The target is a bacterial protein containing a cupin type-2 domain, a fold built around a small barrel of β-strands.

Target sequence: MDARPRVSPRPRLETHQSPHHADTPVTTPPPPGRASREPDAIAPDGSEIRLLATQAHGATRASLCEVRLGPGAVSRPVSHRSVEEIWYVVGGRGQVWRCPPGARAEPIEVGPGDAVVIPTGWRFQFRAAPDGALRVLCYTCPPWPGADEAEAAESGGLGEPTV

The site centers on an exposed strand, D40 to A43, with the hydrophobic I49 and L51 nearby. Around it lie a short helix from Q55 to H57, the loop leading into the strand, and a second loop from W144 to D148.

The binder is an 80-residue minibinder with this starting sequence: MSAEEIKEERKKEAEEAIEFYEKNRKKFEKLFSEGKLAAMLDLQNGIIYLVPAEEAEEWMKKGYLKLNPKKILEYLRLFL

Predicted complex (target, then binder):
């Protein structure tokens, strides 16, 4: 299935991920992103994504989304090739496991107001407590570069994924 | 190319994509409702690929987001 049918627009032949410099004027910005009742997308780790500030919203050096994991859910373990993420918990409780390459790590407990860095290249997995959804603002720097950024990890620190 | 020129090109591309989707809307919505089609989003480039639903997991493993089909037009309009 190498030549799959596609019906989306193609940007012009642009392959660089680096947008223009920070001094680029903004004349007609898109409206603000708003967290909707329904998720906008599902991420490779199985979590729900609500897009808040992306390149489509005018963000050029980083992006922001709300990540949600349903009650008791366990994400798929993954690692990121080039981005760093900073998570800020806005609701719910859960656990985050973050592990350097070739090392071992213990999960940490997280709850509202906690911030967690997901360093580039580390494997990570997270889970929501059984009594409520875990809701996290996820700041990603640089902006998500697209294909091949998320790599599945063979194992995590929180058990079998449920999503 | 200046930031203004790139933004204008992306706007034109979004307009073309919206027109294309609207022209085929009944067909795509039927395929989505039957579970035969998935929308895979390249967030960085703003490209939405409509692929057979059985390929969605492969695309997600490669780092694409599985976009809610009800959000396709809303997403494209962000570029206008």
């Amino acid at each position: 299935m190498d030549a799959r049918p596609r019906v989306s627009p193609r940007p012009r032949l642009e392959t660089h991920q680096s947008p223009h410099h920070a001094d680029t004027p903004v004349t007609t910005p898109p409206p603000p992103g708003r967290a909707s009742r329904e998720p906008d997308a599902i991420a490779p780790d199985g979590s729900e994504i609500r897009l808040l500030a992306t390149q489509a919203h005018g963000a050029t050096r980083a992006s922001l989304c709300e990540v949600r994991l349903g009650p008791g859910a366990v994400s798929r373990p993954v690692s990121h090739r080039s981005v760093e993420e900073i998570w800020y918990v806005v609701g719910g409780r859960g656990q985050v496991w973050r592990c350097p390459p070739g090392a071992r790590a213990e999960p940490i407990e997280v709850g509202p107001g906690d911030a967690v860095v997901i360093p580039t290249g580390w494997r990570f997995q997270f889970r929501a407590a059984p009594d409520g959804a875990l809701r996290v603002l996820c700041y990603t720097c640089p902006p998500w570069p697209g294909a091949d950024e998320a790599e599945a990890a063979e194992s995590g620190g929180l058990g079998e994924p449920t999503v | 190319m200046s930031a203004e020129e790139i933004k204008e090109e992306r706007k034109k591309e979004a307009e073309e994509a919206i027109e294309f989707y609207e022209k085929n809307r009944k067909k795509f919505e039927k395929l989505f409702s039957e579970g035969k089609l998935a929308a895979m989003l390249d967030l960085q480039n703003g490209i939405i690929y409509l692929v057979p639903a059985e390929e969605a997991e492969e695309w997600m493993k490669k780092g694409y987001l599985k976009l809610n089909p009800k959000k396709i037009l809303e997403y494209l309009r962000l570029f206008l």

Every structure and effect here is computational: a prediction, not an experiment, decides how each mutant is labelled.

In the starting complex, the binder's third strand runs along the target's exposed strand, and binder K66 and N68 form backbone hydrogen bonds with target I42 and D40. The binder's last helix lays Y75, L78 and F79 against target A56, while binder K71 makes a salt bridge with target D40. Each mutant is built on and compared with the reference, the best design so far, which at first is the starting design.

## Mutant 1: M1Y + L78F

M1Y + L78F is computed to be unfavorable, and the reference stays. Binder M1 has no steady contact with the target, whereas L78, in the last helix, packs against target A56 and H57. The mutant cannot be placed on the target with confidence, so there are no new contacts to read. A rigid phenyl ring may fit poorly where leucine sits, but the two mutations are not separated.

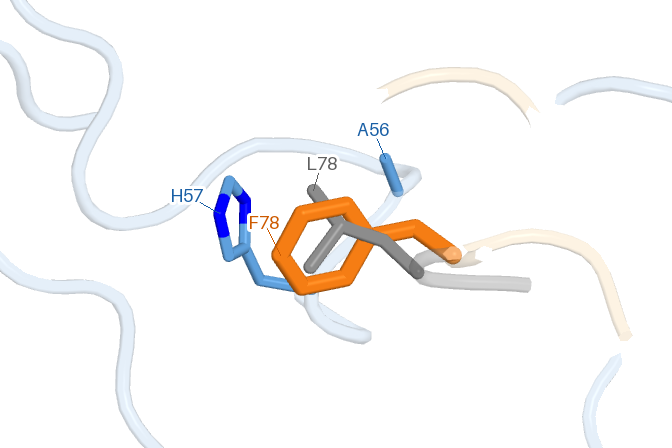
Binder L78F beside target A56 and H57, with the old side chain in gray, the new one in orange and target residues in blue. These views use one predicted model apiece and draw its polar contacts as dashes; the text follows the consensus of the predictions, so the two can differ.

## Mutant 2: K7R

K7R is computed to be neutral and is not kept. In the binder's first helix, lysine only grazes target T27, and arginine only grazes V26 and T28. The binder shifts, and its G63 loses a backbone hydrogen bond to target W144. Exchanging one long, positive side chain for another at the fringe of the interface seems to matter little.

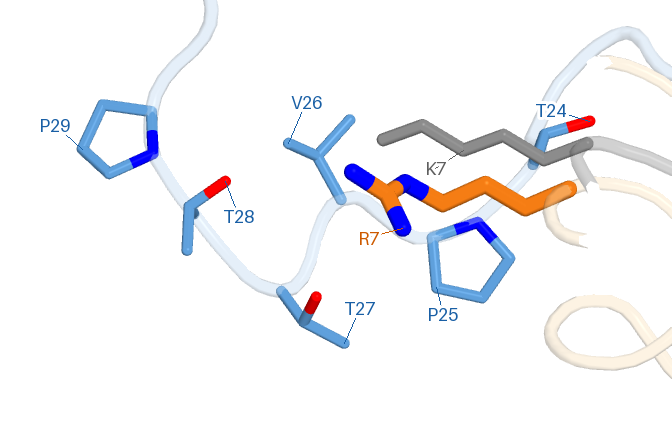
Binder K7R with the target stretch from T24 to P29.

## Mutant 3: I48V + L67M

The pair I48V + L67M is computed to be favorable and becomes the reference. In the binder's second strand, I48 has no steady target contact, and the smaller valine brushes target P11 and R12. In the third strand, leucine and methionine at position 67 both lightly touch target D40 and A41.

Elsewhere, binder E74 no longer lies close to target D40. Separating two negative charges should relieve repulsion, which may contribute to the gain. Neither mutation can be credited alone.

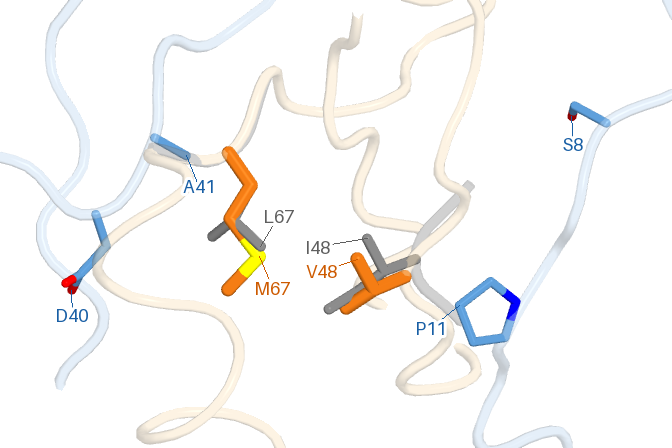
Binder I48V + L67M with target S8, P11, D40 and A41.

## Mutant 4: L65V

L65V is computed to be strongly unfavorable, so leucine stays. From the binder's third strand, L65 packs on target A41 and A43. Valine keeps A41 but trades A43 for I49, and the binder moves, bringing its F79 against target P9 and P11.

Alanines offer only a methyl group, so a partner needs some reach to cover them. Valine is one carbon shorter than leucine and branches next to the backbone, and it probably fills this space less well. Note that the added contacts do not rescue the design.

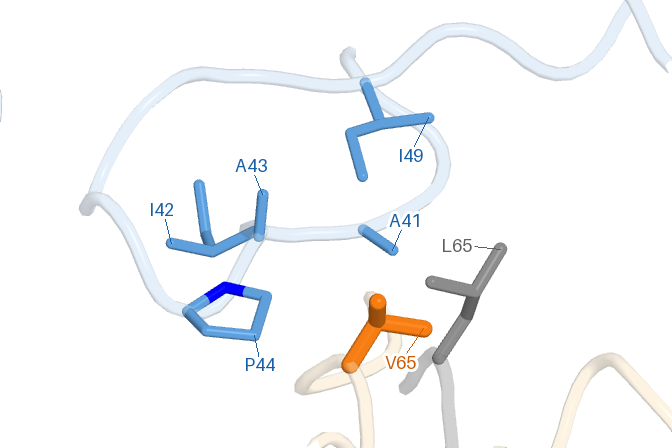
Binder L65V with target A41 to P44 and I49.

## Mutant 5: Q44Y + K62H

For Q44Y + K62H the computed effect is negligible, and the reference is unchanged. Binder Q44, in a loop, packs on target W144 and P145. Tyrosine does the same and, as the binder shifts, gains a backbone hydrogen bond to target Q55. At the end of the binder's second helix, H62 keeps the backbone hydrogen bond that lysine makes to target D148 and adds packing on target P5. A bond between two backbones needs no particular side chain, which may explain why it survives.

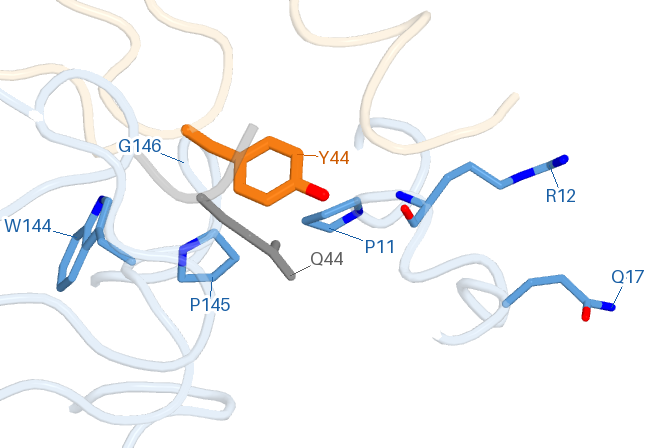
Binder Q44Y with target W144, P145 and G146, along with P11, R12 and Q17.

## Mutant 6: Y64V + K66E

Y64V + K66E is computed to be unfavorable and is dropped. Binder Y64, in the loop before the third strand, packs on target A147; valine loses that contact and only skims target P44. E66 retains the backbone hydrogen bond to target I42, and binder K71 gains packing on target E38 and D40.

Losing the aromatic ring is one plausible cost. Another is the charge reversal near a target segment that is already acidic. This pair cannot distinguish the two.

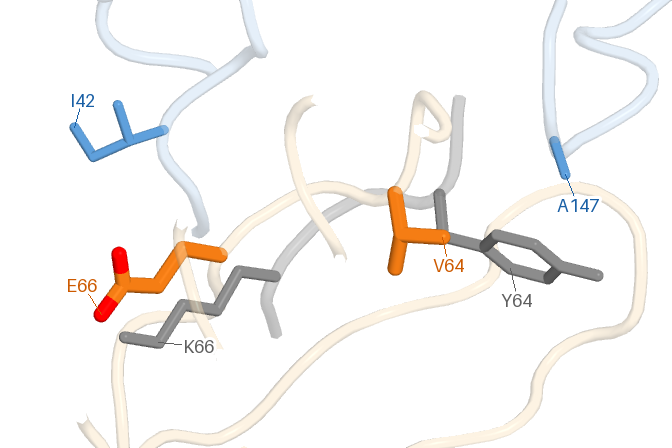
Binder Y64V + K66E with target I42 and A147.

## Mutant 7: E57Y + Y75D

Together, E57Y + Y75D are computed to be strongly unfavorable, and neither is kept. In the reference, E57 of the binder's second helix makes only slight contact with target R76, while Y75 packs on target L51 and A56. The mutant has no reliable predicted placement.

Y75D is the likelier cause, although it is not tested alone. It replaces a broad ring with a short, charged group on a hydrophobic patch, close to the negative charge of target D40.

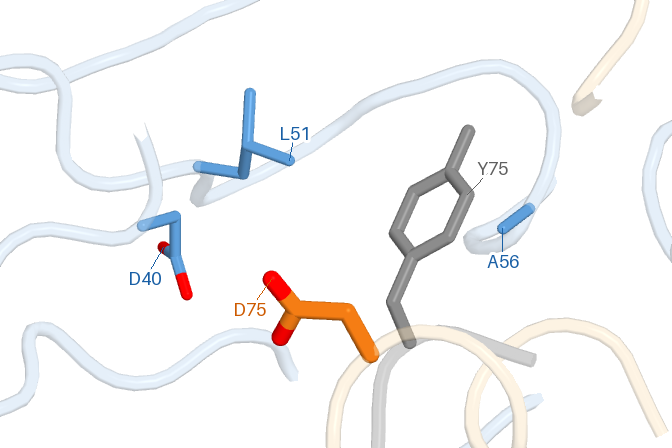
Binder Y75D with target D40, L51 and A56.

## Mutant 8: M67I

The single mutation M67I is computed to be strongly unfavorable; methionine remains. Binder M67 touches target D40 and A41 only lightly, yet with isoleucine no confident complex is predicted. Such faint contacts do not explain so large a loss.

Position 67 lies between binder K66 and N68, which both pair with the target backbone. Leucine and methionine are accommodated here, and neither branches at the β-carbon. Isoleucine does, and it may disturb the packing that holds this strand in place.

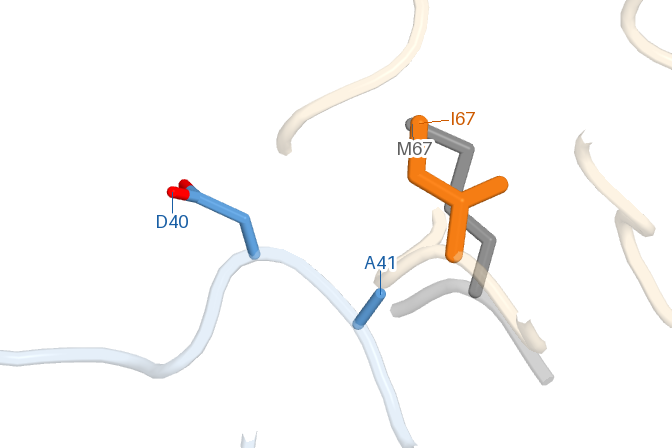
Binder M67I next to target D40 and A41.

## Mutant 9: I6V + P52K

I6V + P52K makes no clear computed difference and is set aside. In the binder's first helix, I6 brushes target S18, and valine brushes H20 instead. P52, in the second strand, packs on target R6, whereas lysine finds no steady partner in the shifted complex. These contacts with the target's N-terminal stretch appear to contribute little.

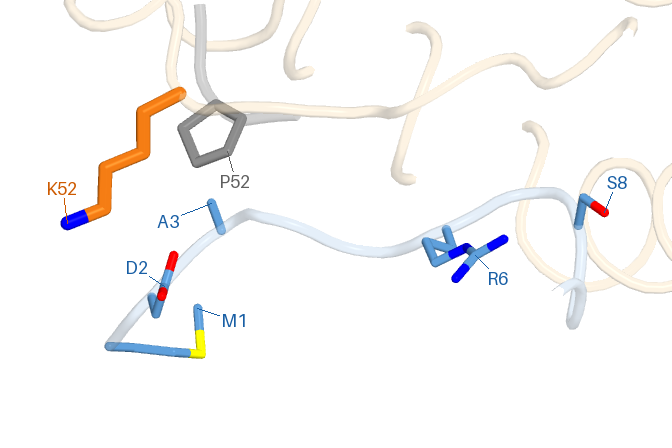
Binder P52K with target M1, D2, A3, R6 and S8.

## Mutant 10: E57K

The charge reversal E57K is computed to be neutral, so the reference stands. Binder E57 is only marginally in contact with target R76. The binder shifts, and lysine has no steady target contact. If this charge pair were essential, reversing it should be costly. The tolerance also fits the suspicion that Y75D drives the loss in mutant 7, though lysine is not tyrosine.

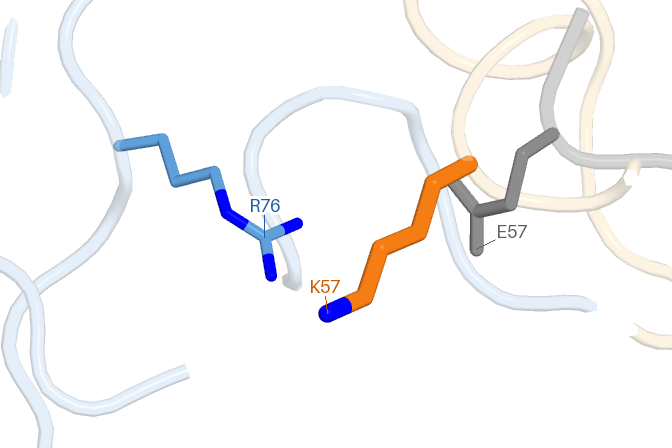
Binder E57K and target R76.

## Mutant 11: E13R

E13R is computed to be favorable, and the reference now carries it with I48V + L67M. In the binder's first helix, E13 packs on target L13. Arginine makes no steady target contact, and the binder shifts. The contacts do not explain the gain. An indirect effect on the helix or on the binder's net charge is possible.

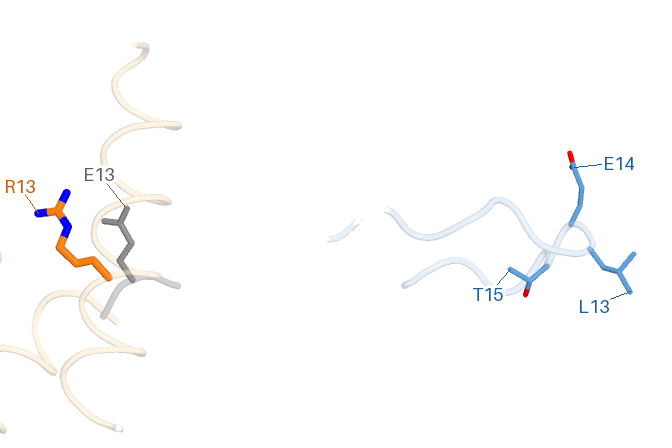
Binder E13R with target L13, E14 and T15.

## Mutant 12: K62Q

With K62Q the computed outcome is essentially unchanged, and lysine is retained. Although the binder shifts, glutamine makes the same backbone hydrogen bond to target D148. Lysine, histidine and glutamine all support this bond, so binder position 62 appears to work through its main chain, with no need for a positive charge.

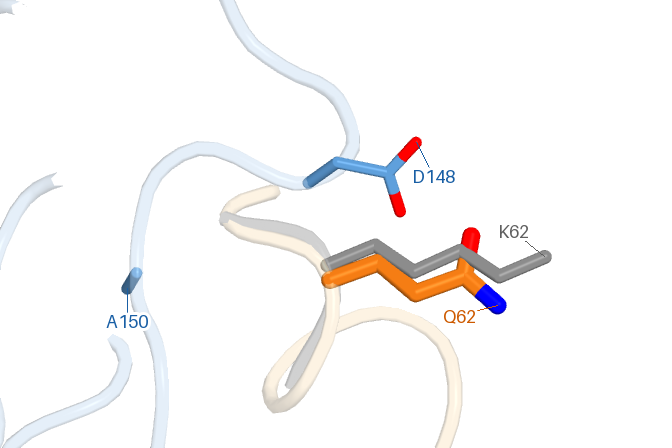
Binder K62Q with target D148 and A150, the old binder laid onto the new pose.

## Mutant 13: K66R

K66R is computed to be neutral and is not adopted. The binder moves, but its arginine keeps the backbone hydrogen bond to target I42. Both basic residues serve equally well. Whether the charge itself matters remains open, since glutamate appears here only alongside Y64V.

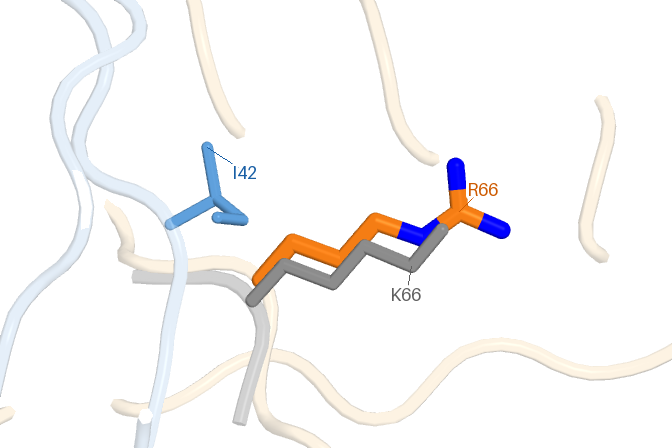
Binder K66R beside target I42.

## Mutant 14: L43Q + Q44P

The computed effect of L43Q + Q44P is about nil, leaving the reference as it is. Binder L43, in a loop, packs on target L51, T54 and W144; glutamine only grazes these and Q55. In the current reference, binder Q44 has a backbone hydrogen bond to target Q55 and packs on P145. Proline loses the bond but packs on target P145 and G146 as the binder shifts. Either this loop is forgiving or proline's packing offsets the losses.

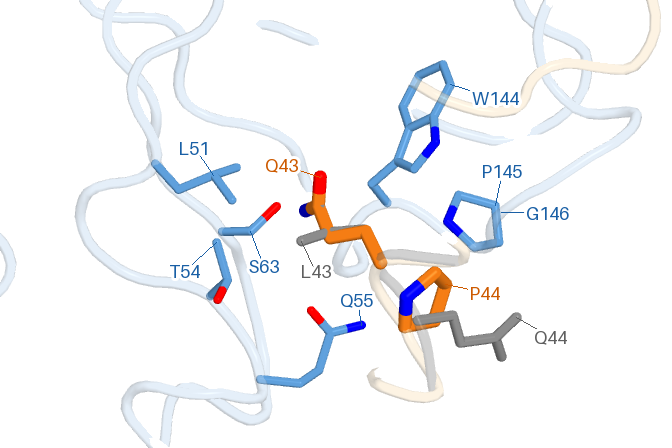
Binder L43Q + Q44P with target L51, T54, Q55 and W144 to G146, the old binder laid onto the new pose.

## Mutant 15: Q44G

Q44G is computed to be favorable and is carried into the reference. Glycine keeps the backbone hydrogen bond to target Q55 and gives up the packing on target P145. The binder shifts: its L43 leaves target T54, and its L65 moves from target A43 to I49.

Glycine allows backbone angles that glutamine, tyrosine and proline adopt poorly, so it may let the loop settle more comfortably. Valine at position 65 makes the same switch to I49 in mutant 4, so that contact alone is unlikely to account for the gain.

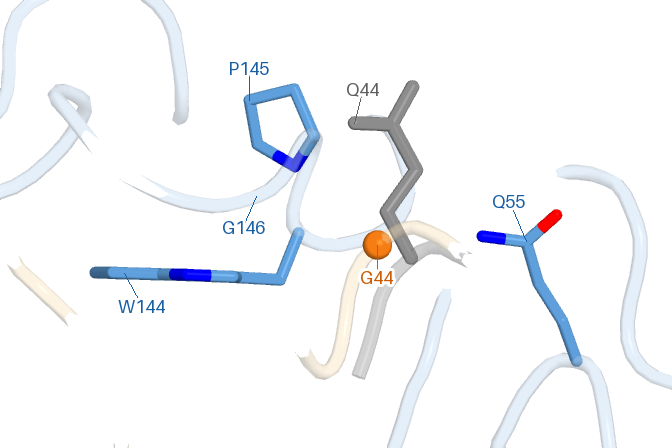
Binder Q44G with target Q55, W144, P145 and G146.

## The resulting design

The best design carries E13R + Q44G + I48V + L67M. It is computed to be much more favorable than the start, and its interface is predicted with confidence.

Final sequence: MSAEEIKEERKKRAEEAIEFYEKNRKKFEKLFSEGKLAAMLDLGNGIVYLVPAEEAEEWMKKGYLKMNPKKILEYLRLFL

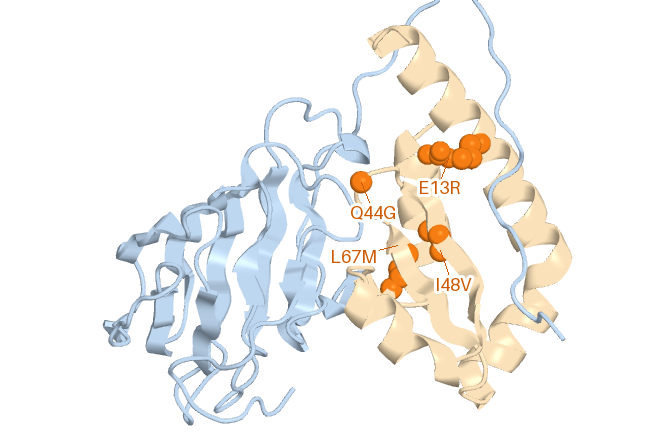
The whole final complex, with the target in pale blue, the binder in pale orange and side chains that differ from the start as orange spheres.

## What this target wants

The predictions favor a binder that pairs its backbone with the target's exposed strand, through binder K66 to target I42 and binder N68 to target D40. Beside this pairing, they favor leucine at binder position 65, covering target A41 and I49, and methionine at 67. Valine at 65 and isoleucine at 67, both β-branched, are the clearest things to avoid.

The target's L51, A56 and H57 patch is met by hydrophobic side chains from binder Y75, L78 and F79, and target A147 by the ring of Y64. The predictions argue against Y75D, L78F and Y64V, though each is seen only in a pair. Near the acidic target D40, the favored design keeps binder K71 as a salt-bridge partner and has no close like charge.

At the edges, the predictions favor glycine at binder position 44, bonded through its backbone to target Q55, and arginine at 13, for reasons the contacts leave open. Binder position 62 needs mainly its backbone bond to target D148, and position 57 accepts either charge, even though E57 bridges to target R76 in the final model.